# Editing a helical minibinder against a DUF5085 domain-containing protein

The site on this DUF5085 domain-containing protein mixes nonpolar and aromatic side chains with acids and bases. A binder has to cover the greasy parts while finding partners for the charges beside them.

Target: MEIDIRSLQFDNCLRYETRQKKEDWLIPFNKLEDFIVSQDIYKDGPIFFSVNSNQEDDYTYYLPINAPVQLPEETEFSFQDSFKLEKALFLRQAVGVMDVNVAVQKLKDYAEFNEIELEDTYFFVVHELYNDYIIDLFCPILEAGGKE

Starting binder: NAIESRAKLLAILKEMVDNSEIAQRHVKLEGAAQLIQYNIRKGLEKGMTEKKYNKAAKKYDKVMKKMEELRKEFPKLYGRADKAYEQYQKDLQ

Here is the predicted structure of the unmutated complex.
């Protein structure tokens, strides 16, 4: 039971949009973590990021925090009071066990076989434990009843 | 070898993340600990008073006690992870 349907929800997210190479995916983590420390706030959930399959260099990072924050003017961060995916395909993987591209393709193949329409944005939830990473891949399902 | 020991560790970490209570509690406690450690480091650089240091140290001890409580609630998983991590670190040397 590797692929499943799940929701994803967080409150009080710092948000950071950037253009970068795929191999640099960990670099923004330091930026976000340094910022929250400077603001005397702390993590309330794992960092996660999204990539749009049509714009593969465009990354959006989210860091759940313990409370709303007022941001300095001209900061590179924004604040989002809630984040929610109601319904998404889900696949859990370990970094270095399965290629991210293979994981994405598994979700696409599963969706095609089951006649599920997916949005074009993929979310990666990063769990850091014992100096290593477990990554949860989510792809939102297009509402079948969402027509006009 | 290090490849095999890392694979064993990663399998156990997957089990931990599968338990959403562990994942949620662990990340919150680590975040709190990291913030307190940073504040102590910055305070020491600026001549932090003994009173401020002791207050921060007490907060850190409370967080670490809660982490110990989490470990005691899931002793088999944390025990296996600790062993696998130690073996992996050994194999890296």
């Amino acid at each position: 039971m590797e692929i499943d349907i799940r929701s994803l929800q967080f409150d009080n997210c710092l948000r950071y949009e950037t253009r970068q190479k795929k191999e640099d995916w960990l670099i923004p983590f330091n930026k976000l973590e340094d910022f929250i420390v400077s603001q005397d706030i702390y993590k309330d959930g794992p960092i996660f990021f999204s990539v749009n399959s049509n714009q593969e260099d465009d990354y959006t990072y989210y860091l759940p925090i313990n409370a709303p924050v007022q941001l300095p003017e001209e900061t590179e961060f924004s604040f989002q009071d809630s984040f929610k995916l109601e319904k998404a395909l889900f696949l859990r993987q370990a970094v270095g066990v399965m290629d991210v591209n293979v994981a994405v393709q598994k979700l696409k193949d599963y969706a095609e076989f089951n006649e599920i329409e997916l949005e074009d944005t993929y979310f990666f939830v990063v769990h850091e434990l014992y100096n290593d990473y477990i990554i949860d891949l989510f792809c939102p399902i297009l509402e079948a009843g969402g027509k006009e | 070898n290090a490849i095999e020991s890392r694979a064993k560790l990663l399998a156990i970490l997957k089990e931990m993340v599968d338990n959403s209570e562990i994942a949620q509690r662990h990340v919150k406690l680590e975040g709190a600990a990291q913030l307190i450690q940073y504040n102590i480091r910055k305070g020491l650089e600026k001549g932090m008073t003994e009173k401020k240091y002791n207050k921060a140290a007490k907060k850190y001890d409370k967080v670490m006690k809660k982490m110990e409580e989490l470990r005691k609630e899931f002793p088999k998983l944390y025990g296996r992870a600790d062993k696998a991590y130690e073996q992996y670190q050994k194999d890296l040397q």

All structures here are computed, as is every judgment of whether an edit strengthens, weakens or preserves binding; nothing is measured. Each round edits the parent sequence, the best design up to that point.

## Round 1: tyrosine 85 to arginine

Binder Tyr85, in helix 4, lies against target Tyr130 and hydrogen-bonds to target Asn131. Bearing this substitution, the binder is predicted to bind less strongly. Arg85 still reaches Tyr130, but the hydrogen bond disappears, as does binder Leu9's contact with Tyr130. A flexible, charged chain probably replaces the phenol ring poorly. The edit is dropped.

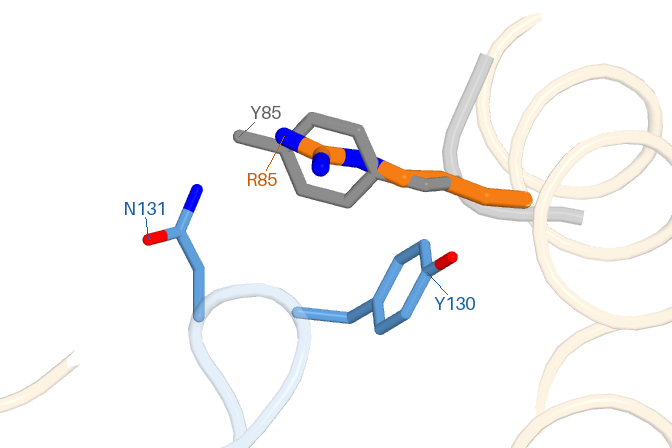
Tyrosine 85 to arginine near target Tyr130 and Asn131, with the old side chain gray, the new one orange and target residues blue. Throughout, dashed lines are the polar contacts of just the one model drawn; the description keeps to bonds found in a majority of the models.

## Round 2: leucine 13 to glutamate, leucine 35 to isoleucine

Binder Leu13, in helix 1, meets target Leu129, Tyr130 and Ile134; Leu35, in helix 2, meets target Asp40 and Tyr42. Carrying both edits, the binder is expected to bind far worse than the parent sequence. Glu13 puts a charge among nonpolar groups and near target Asp132, while Ile35 shifts to target Ile36 and Val37. Burial and repulsion of the carboxylate are plausible causes, though neither edit is isolated. Both are dropped.

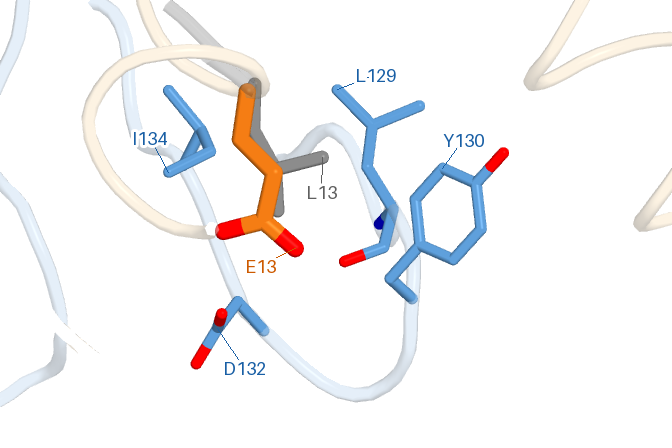
Leucine 13 to glutamate, with target Leu129, Tyr130, Asp132 and Ile134.

## Round 3: leucine 13 to proline, valine 27 to threonine

Binder Leu13 occupies that nonpolar patch, and Val27, in helix 2, touches target Gly45 and Pro46. This variant shows a large loss in predicted affinity. Its placement is too uncertain to read contacts. Proline may disrupt helix 1, but the more polar threonine could also contribute. Neither stays.

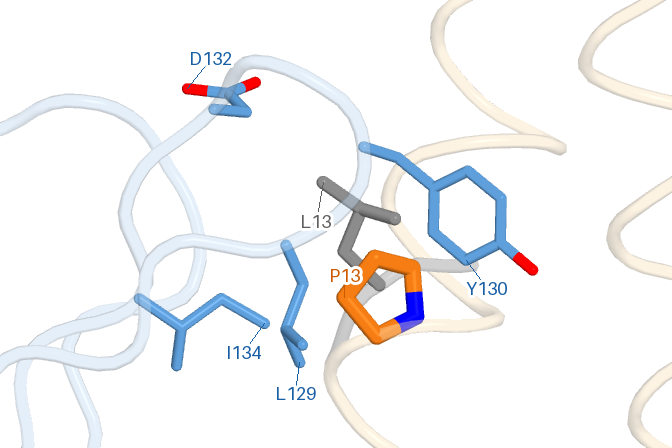
Leucine 13 to proline, with target Leu129, Tyr130, Asp132 and Ile134.

## Round 4: leucine 9 to phenylalanine, histidine 26 to phenylalanine

Binder Leu9, in helix 1, touches target Tyr130; His26, in helix 2, touches target Leu129. With both edits introduced, the computed verdict is severe impairment. No reliable binding arrangement emerges. Either larger side chain might crowd this target loop, and both are discarded.

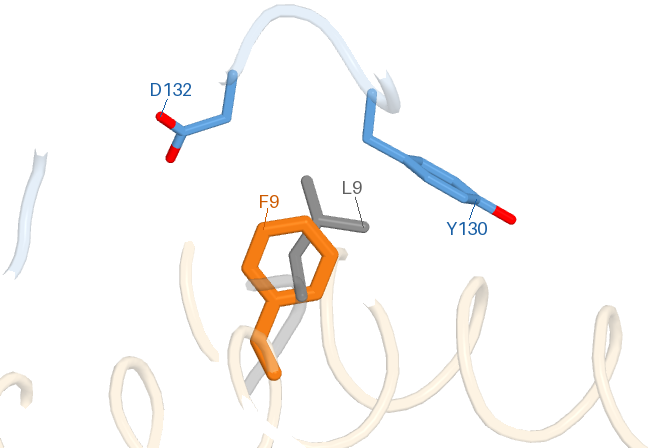
Leucine 9 to phenylalanine, with target Tyr130 and Asp132.

## Round 5: leucine 13 to valine

Binder Leu13 spans target Leu129, Tyr130 and Ile134. Edited this way, the binder is predicted to bind less strongly. Val13 keeps all three partners, although binder Lys14 loses target Ala94. Shorter and branched near the backbone, valine probably fits more loosely and suits a helix less well. Leucine stays.

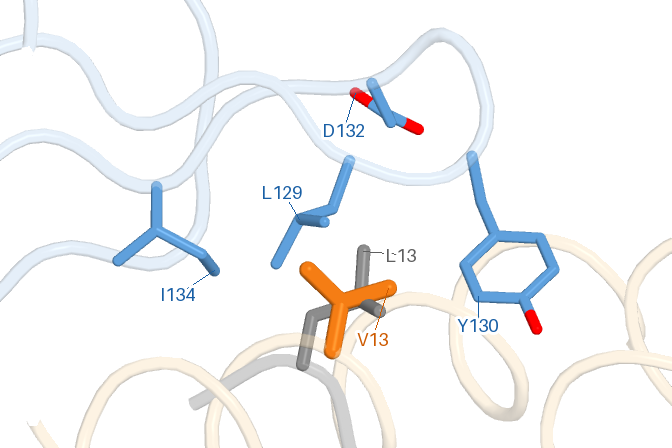
Leucine 13 to valine, with target Leu129, Tyr130, Asp132 and Ile134.

## Round 6: threonine 49 to serine

Binder Thr49 sits in a loop with no lasting target partner. Modelled affinity after the edit stands about level with the parent sequence's. Ser49 has no partner either, so the missing methyl group presumably matters little. The edit is not kept.

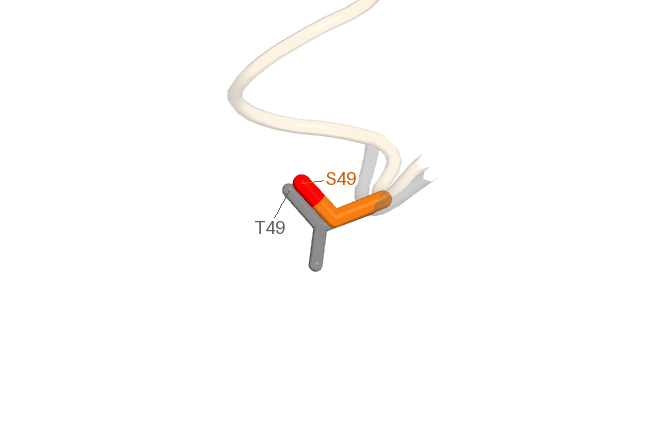
Threonine 49 to serine, with the old binder laid onto the new pose and no target residue close enough to draw.

## Round 7: aspartate 18 to glutamate

Binder Asp18, in helix 1, forms a salt bridge with target Arg92. Bearing glutamate, the binder is predicted to bind more strongly. Glu18 pairs with both target Arg92 and target Arg6, probably because an extra methylene extends the carboxylate's reach. This becomes the parent sequence.

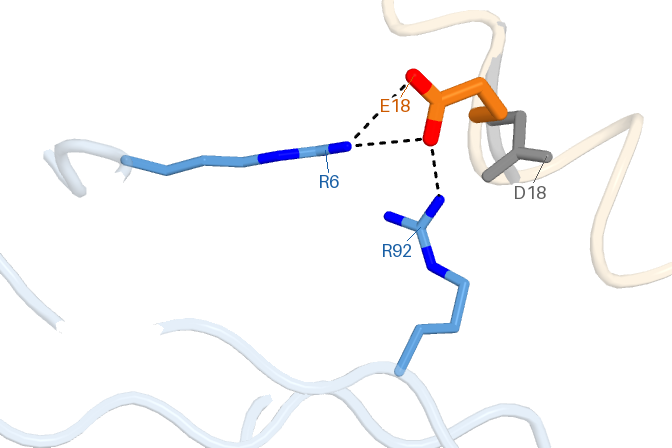
Aspartate 18 to glutamate, with target Arg6 and Arg92.

## Round 8: lysine 14 to glutamine

Binder Lys14, in helix 1, rests against target Arg92 and Ala94. Carrying glutamine, the binder is expected to bind much like the parent sequence. Gln14 touches target Ala94 and Ile134, while binder Ala32 loses target Tyr42. The positive charge appears dispensable, but the edit is not adopted.

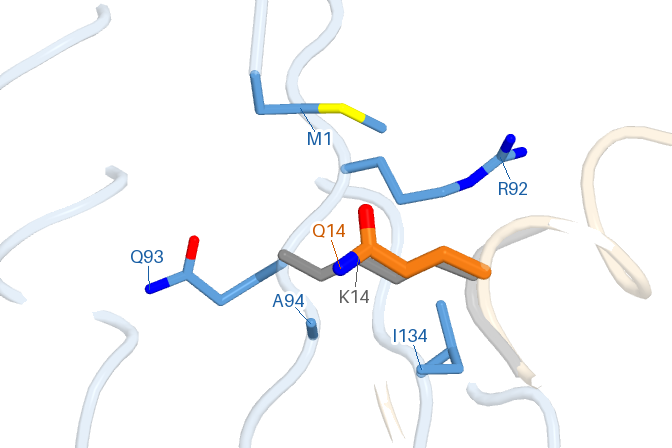
Lysine 14 to glutamine, with target Met1, Arg92, Gln93, Ala94 and Ile134.

## Round 9: asparagine 39 to alanine

Binder Asn39, in helix 2, only grazes target Val37 and Asp40. This variant shows essentially no change in predicted affinity. Ala39 falls out of contact, and binder Lys28 and Ala32 lose their packing with target Asp44 and Tyr42, respectively. These contacts seem to contribute little. Asparagine stays.

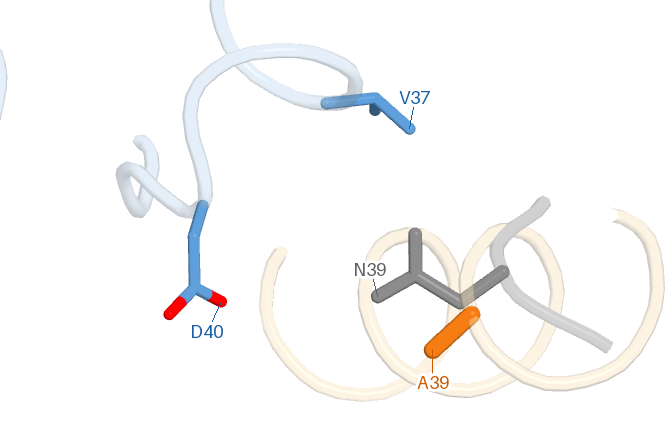
Asparagine 39 to alanine, with target Val37 and Asp40.

## Round 10: tyrosine 85 to isoleucine

Binder Tyr85 offers packing to target Tyr130 and a hydrogen bond to target Asn131. With isoleucine introduced, the computed verdict is a large impairment, and the binder cannot be placed reliably. Taken with arginine's result, this suggests that the position needs tyrosine's combination of flat ring and hydroxyl. The edit is dropped.

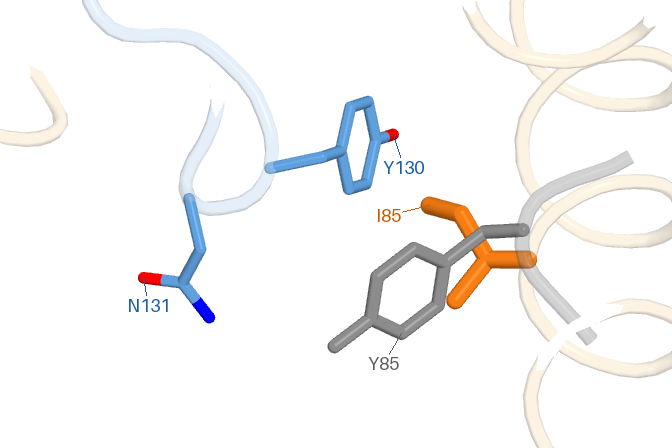
Tyrosine 85 to isoleucine, with target Tyr130 and Asn131.

## Round 11: leucine 13 to isoleucine, lysine 14 to glutamine

Binder Leu13 contacts target Leu129, Tyr130 and Ile134, while Lys14 contacts target Arg92 and Ala94. So edited, the binder is predicted to bind less strongly. Ile13 retains its partners and Gln14 keeps only Arg92; binder Glu18 loses target Arg6, and binder Val27 loses target Pro46. Since glutamine alone is neutral, isoleucine is the likelier cause, perhaps through the branching it shares with valine. Both are dropped.

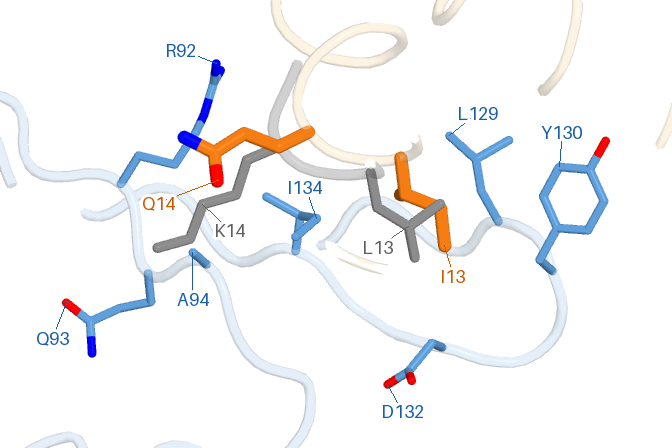
Leucine 13 to isoleucine and lysine 14 to glutamine, with target Arg92, Ala94, Leu129, Tyr130 and Ile134 among those drawn.

## Round 12: glutamate 18 to aspartate, glutamate 50 to lysine

Binder Glu18 bridges target Arg6 and Arg92; Glu50, in helix 3, has no regular partner. Computed affinity after these edits stands roughly level with the parent sequence's. Asp18 keeps only Arg92, and Lys50 finds no partner. The contacts do not explain why this reversal costs so little, which tempers the result of round 7. The parent sequence keeps both glutamates.

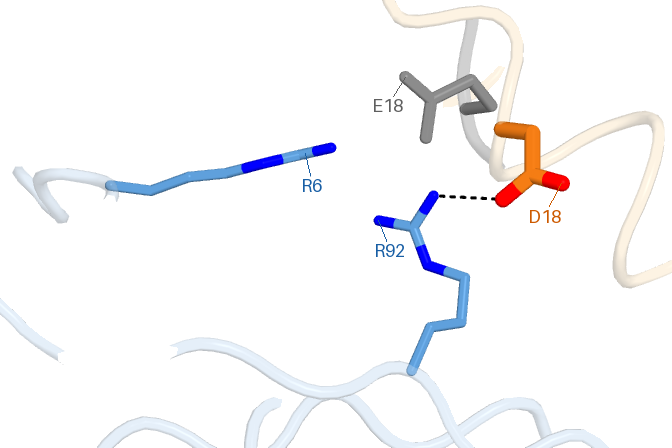
Glutamate 18 to aspartate, with target Arg6 and Arg92.

## Round 13: alanine 23 to isoleucine, alanine 32 to glutamine

In binder helix 2, Ala23 just brushes target His127 and Ala32 touches target Tyr42. Bearing both substitutions, the binder is predicted to bind much more strongly. Ile23 nestles against target His127 and Leu129, and Gln32 adds a hydrogen bond to Tyr42. Other contacts rearrange: binder Glu30 gains a salt bridge with target Lys43, and binder Lys28 shifts its packing from target Asp44 to Tyr42. The longer side chains probably fill space that alanine leaves open, though their shares cannot be separated. Both enter the parent sequence.

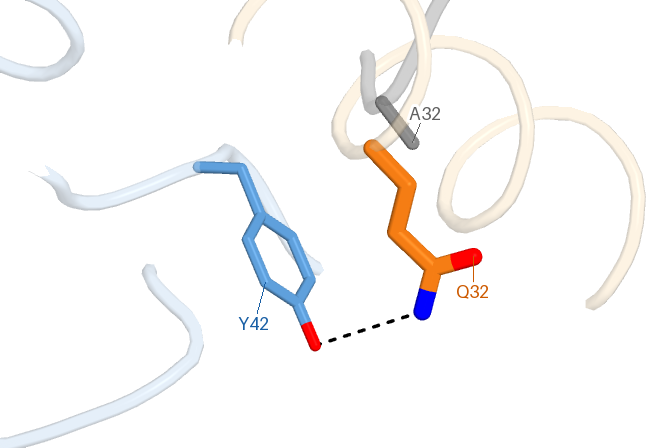
Alanine 32 to glutamine, with target Tyr42.

## Round 14: lysine 76 to glutamate

Binder Lys76, in helix 4, holds no persistent contact with the target. Carrying glutamate, the binder is expected to bind about as well as the parent sequence. Glu76 is likewise unengaged, which probably makes the charge reversal harmless. It is not retained.

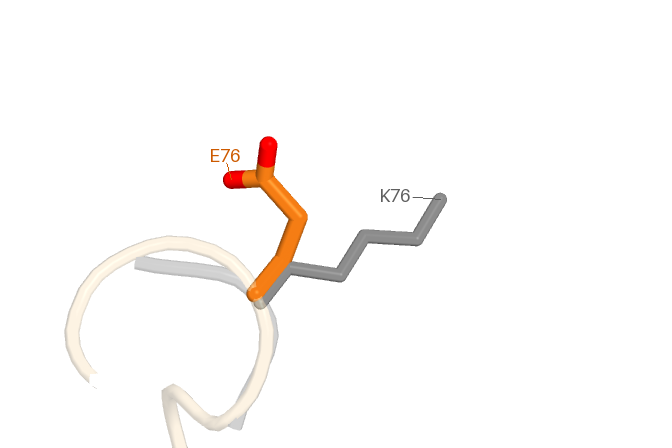
Lysine 76 to glutamate, with no target residue close enough to draw.

## Round 15: asparagine 39 to glutamine, lysine 46 to glutamine

In binder helix 2, Asn39 skims target Asp40 and Lys46 has no stable partner. This variant shows no clear change in predicted affinity. Gln39 also only skims Asp40 and Gln46 stays free, consistent with both being peripheral. Neither is carried forward.

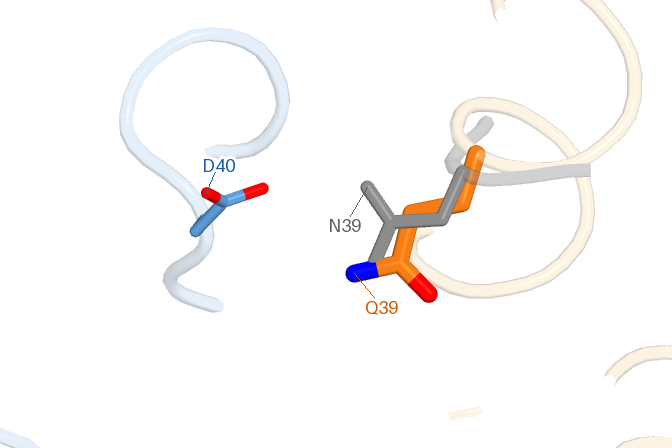
Asparagine 39 to glutamine, with target Asp40.

## Round 16: lysine 55 to alanine

Binder Lys55, in helix 3, does not consistently reach the target. With alanine introduced, the computed verdict is little or no change. Ala55 makes no lasting contact either, so the interface presumably loses nothing. Lysine stays.

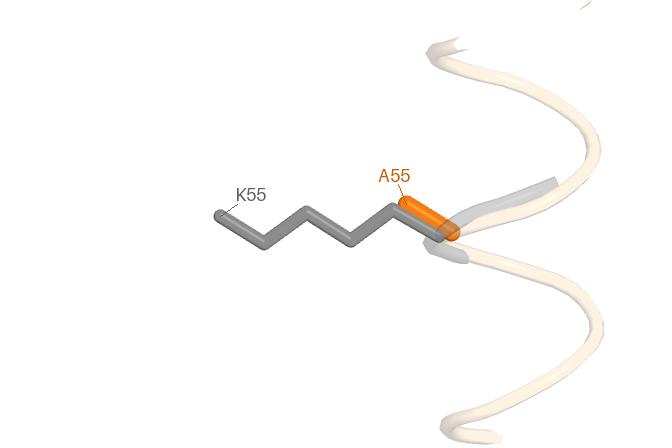
Lysine 55 to alanine, with no target residue close enough to draw.

## What this target wants from a binder

The best design comes from round 13 and combines aspartate 18 to glutamate, alanine 23 to isoleucine and alanine 32 to glutamine. Its interface is confidently modelled, and it is predicted to bind far more strongly than the starting binder.

Final binder: NAIESRAKLLAILKEMVENSEIIQRHVKLEGQAQLIQYNIRKGLEKGMTEKKYNKAAKKYDKVMKKMEELRKEFPKLYGRADKAYEQYQKDLQ

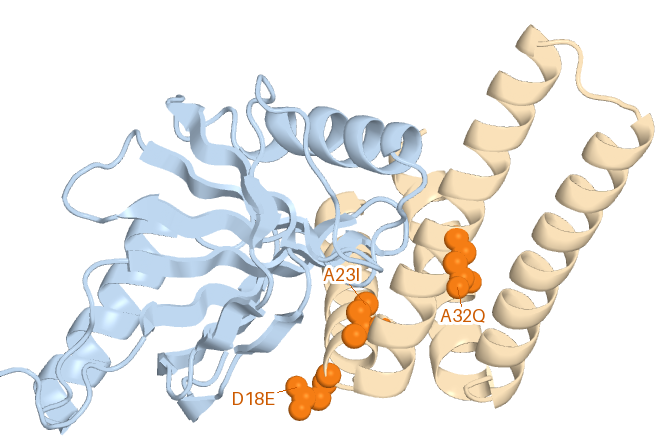
The final complex, with the target pale blue, the binder pale orange and side chains that differ from the start as orange spheres.

The predictions favor a close fit around target Leu129 and Tyr130. Binder position 13 prefers leucine and position 85 prefers tyrosine, with binder Leu9, Met16, His26, Ala81 and Asp82 completing the surround. They also favor nonpolar Ile23 against target His127 and Leu129 together with hydrogen-bonding Gln32 at target Tyr42, a gain seen only as a pair.

Charges sit opposite complementary ones: binder Arg6 with target Asp132, binder Glu30 with target Lys43, and an acid at binder position 18, tentatively glutamate, with target Arg6 and Arg92. Binder positions 14, 39, 46, 49, 55 and 76 tolerate the edits tried without a computed gain.

The predictions argue against valine or isoleucine at binder position 13 and against arginine or isoleucine at 85. On the evidence of paired edits only, they also discourage a negative charge or proline at 13, and phenylalanines at both 9 and 26.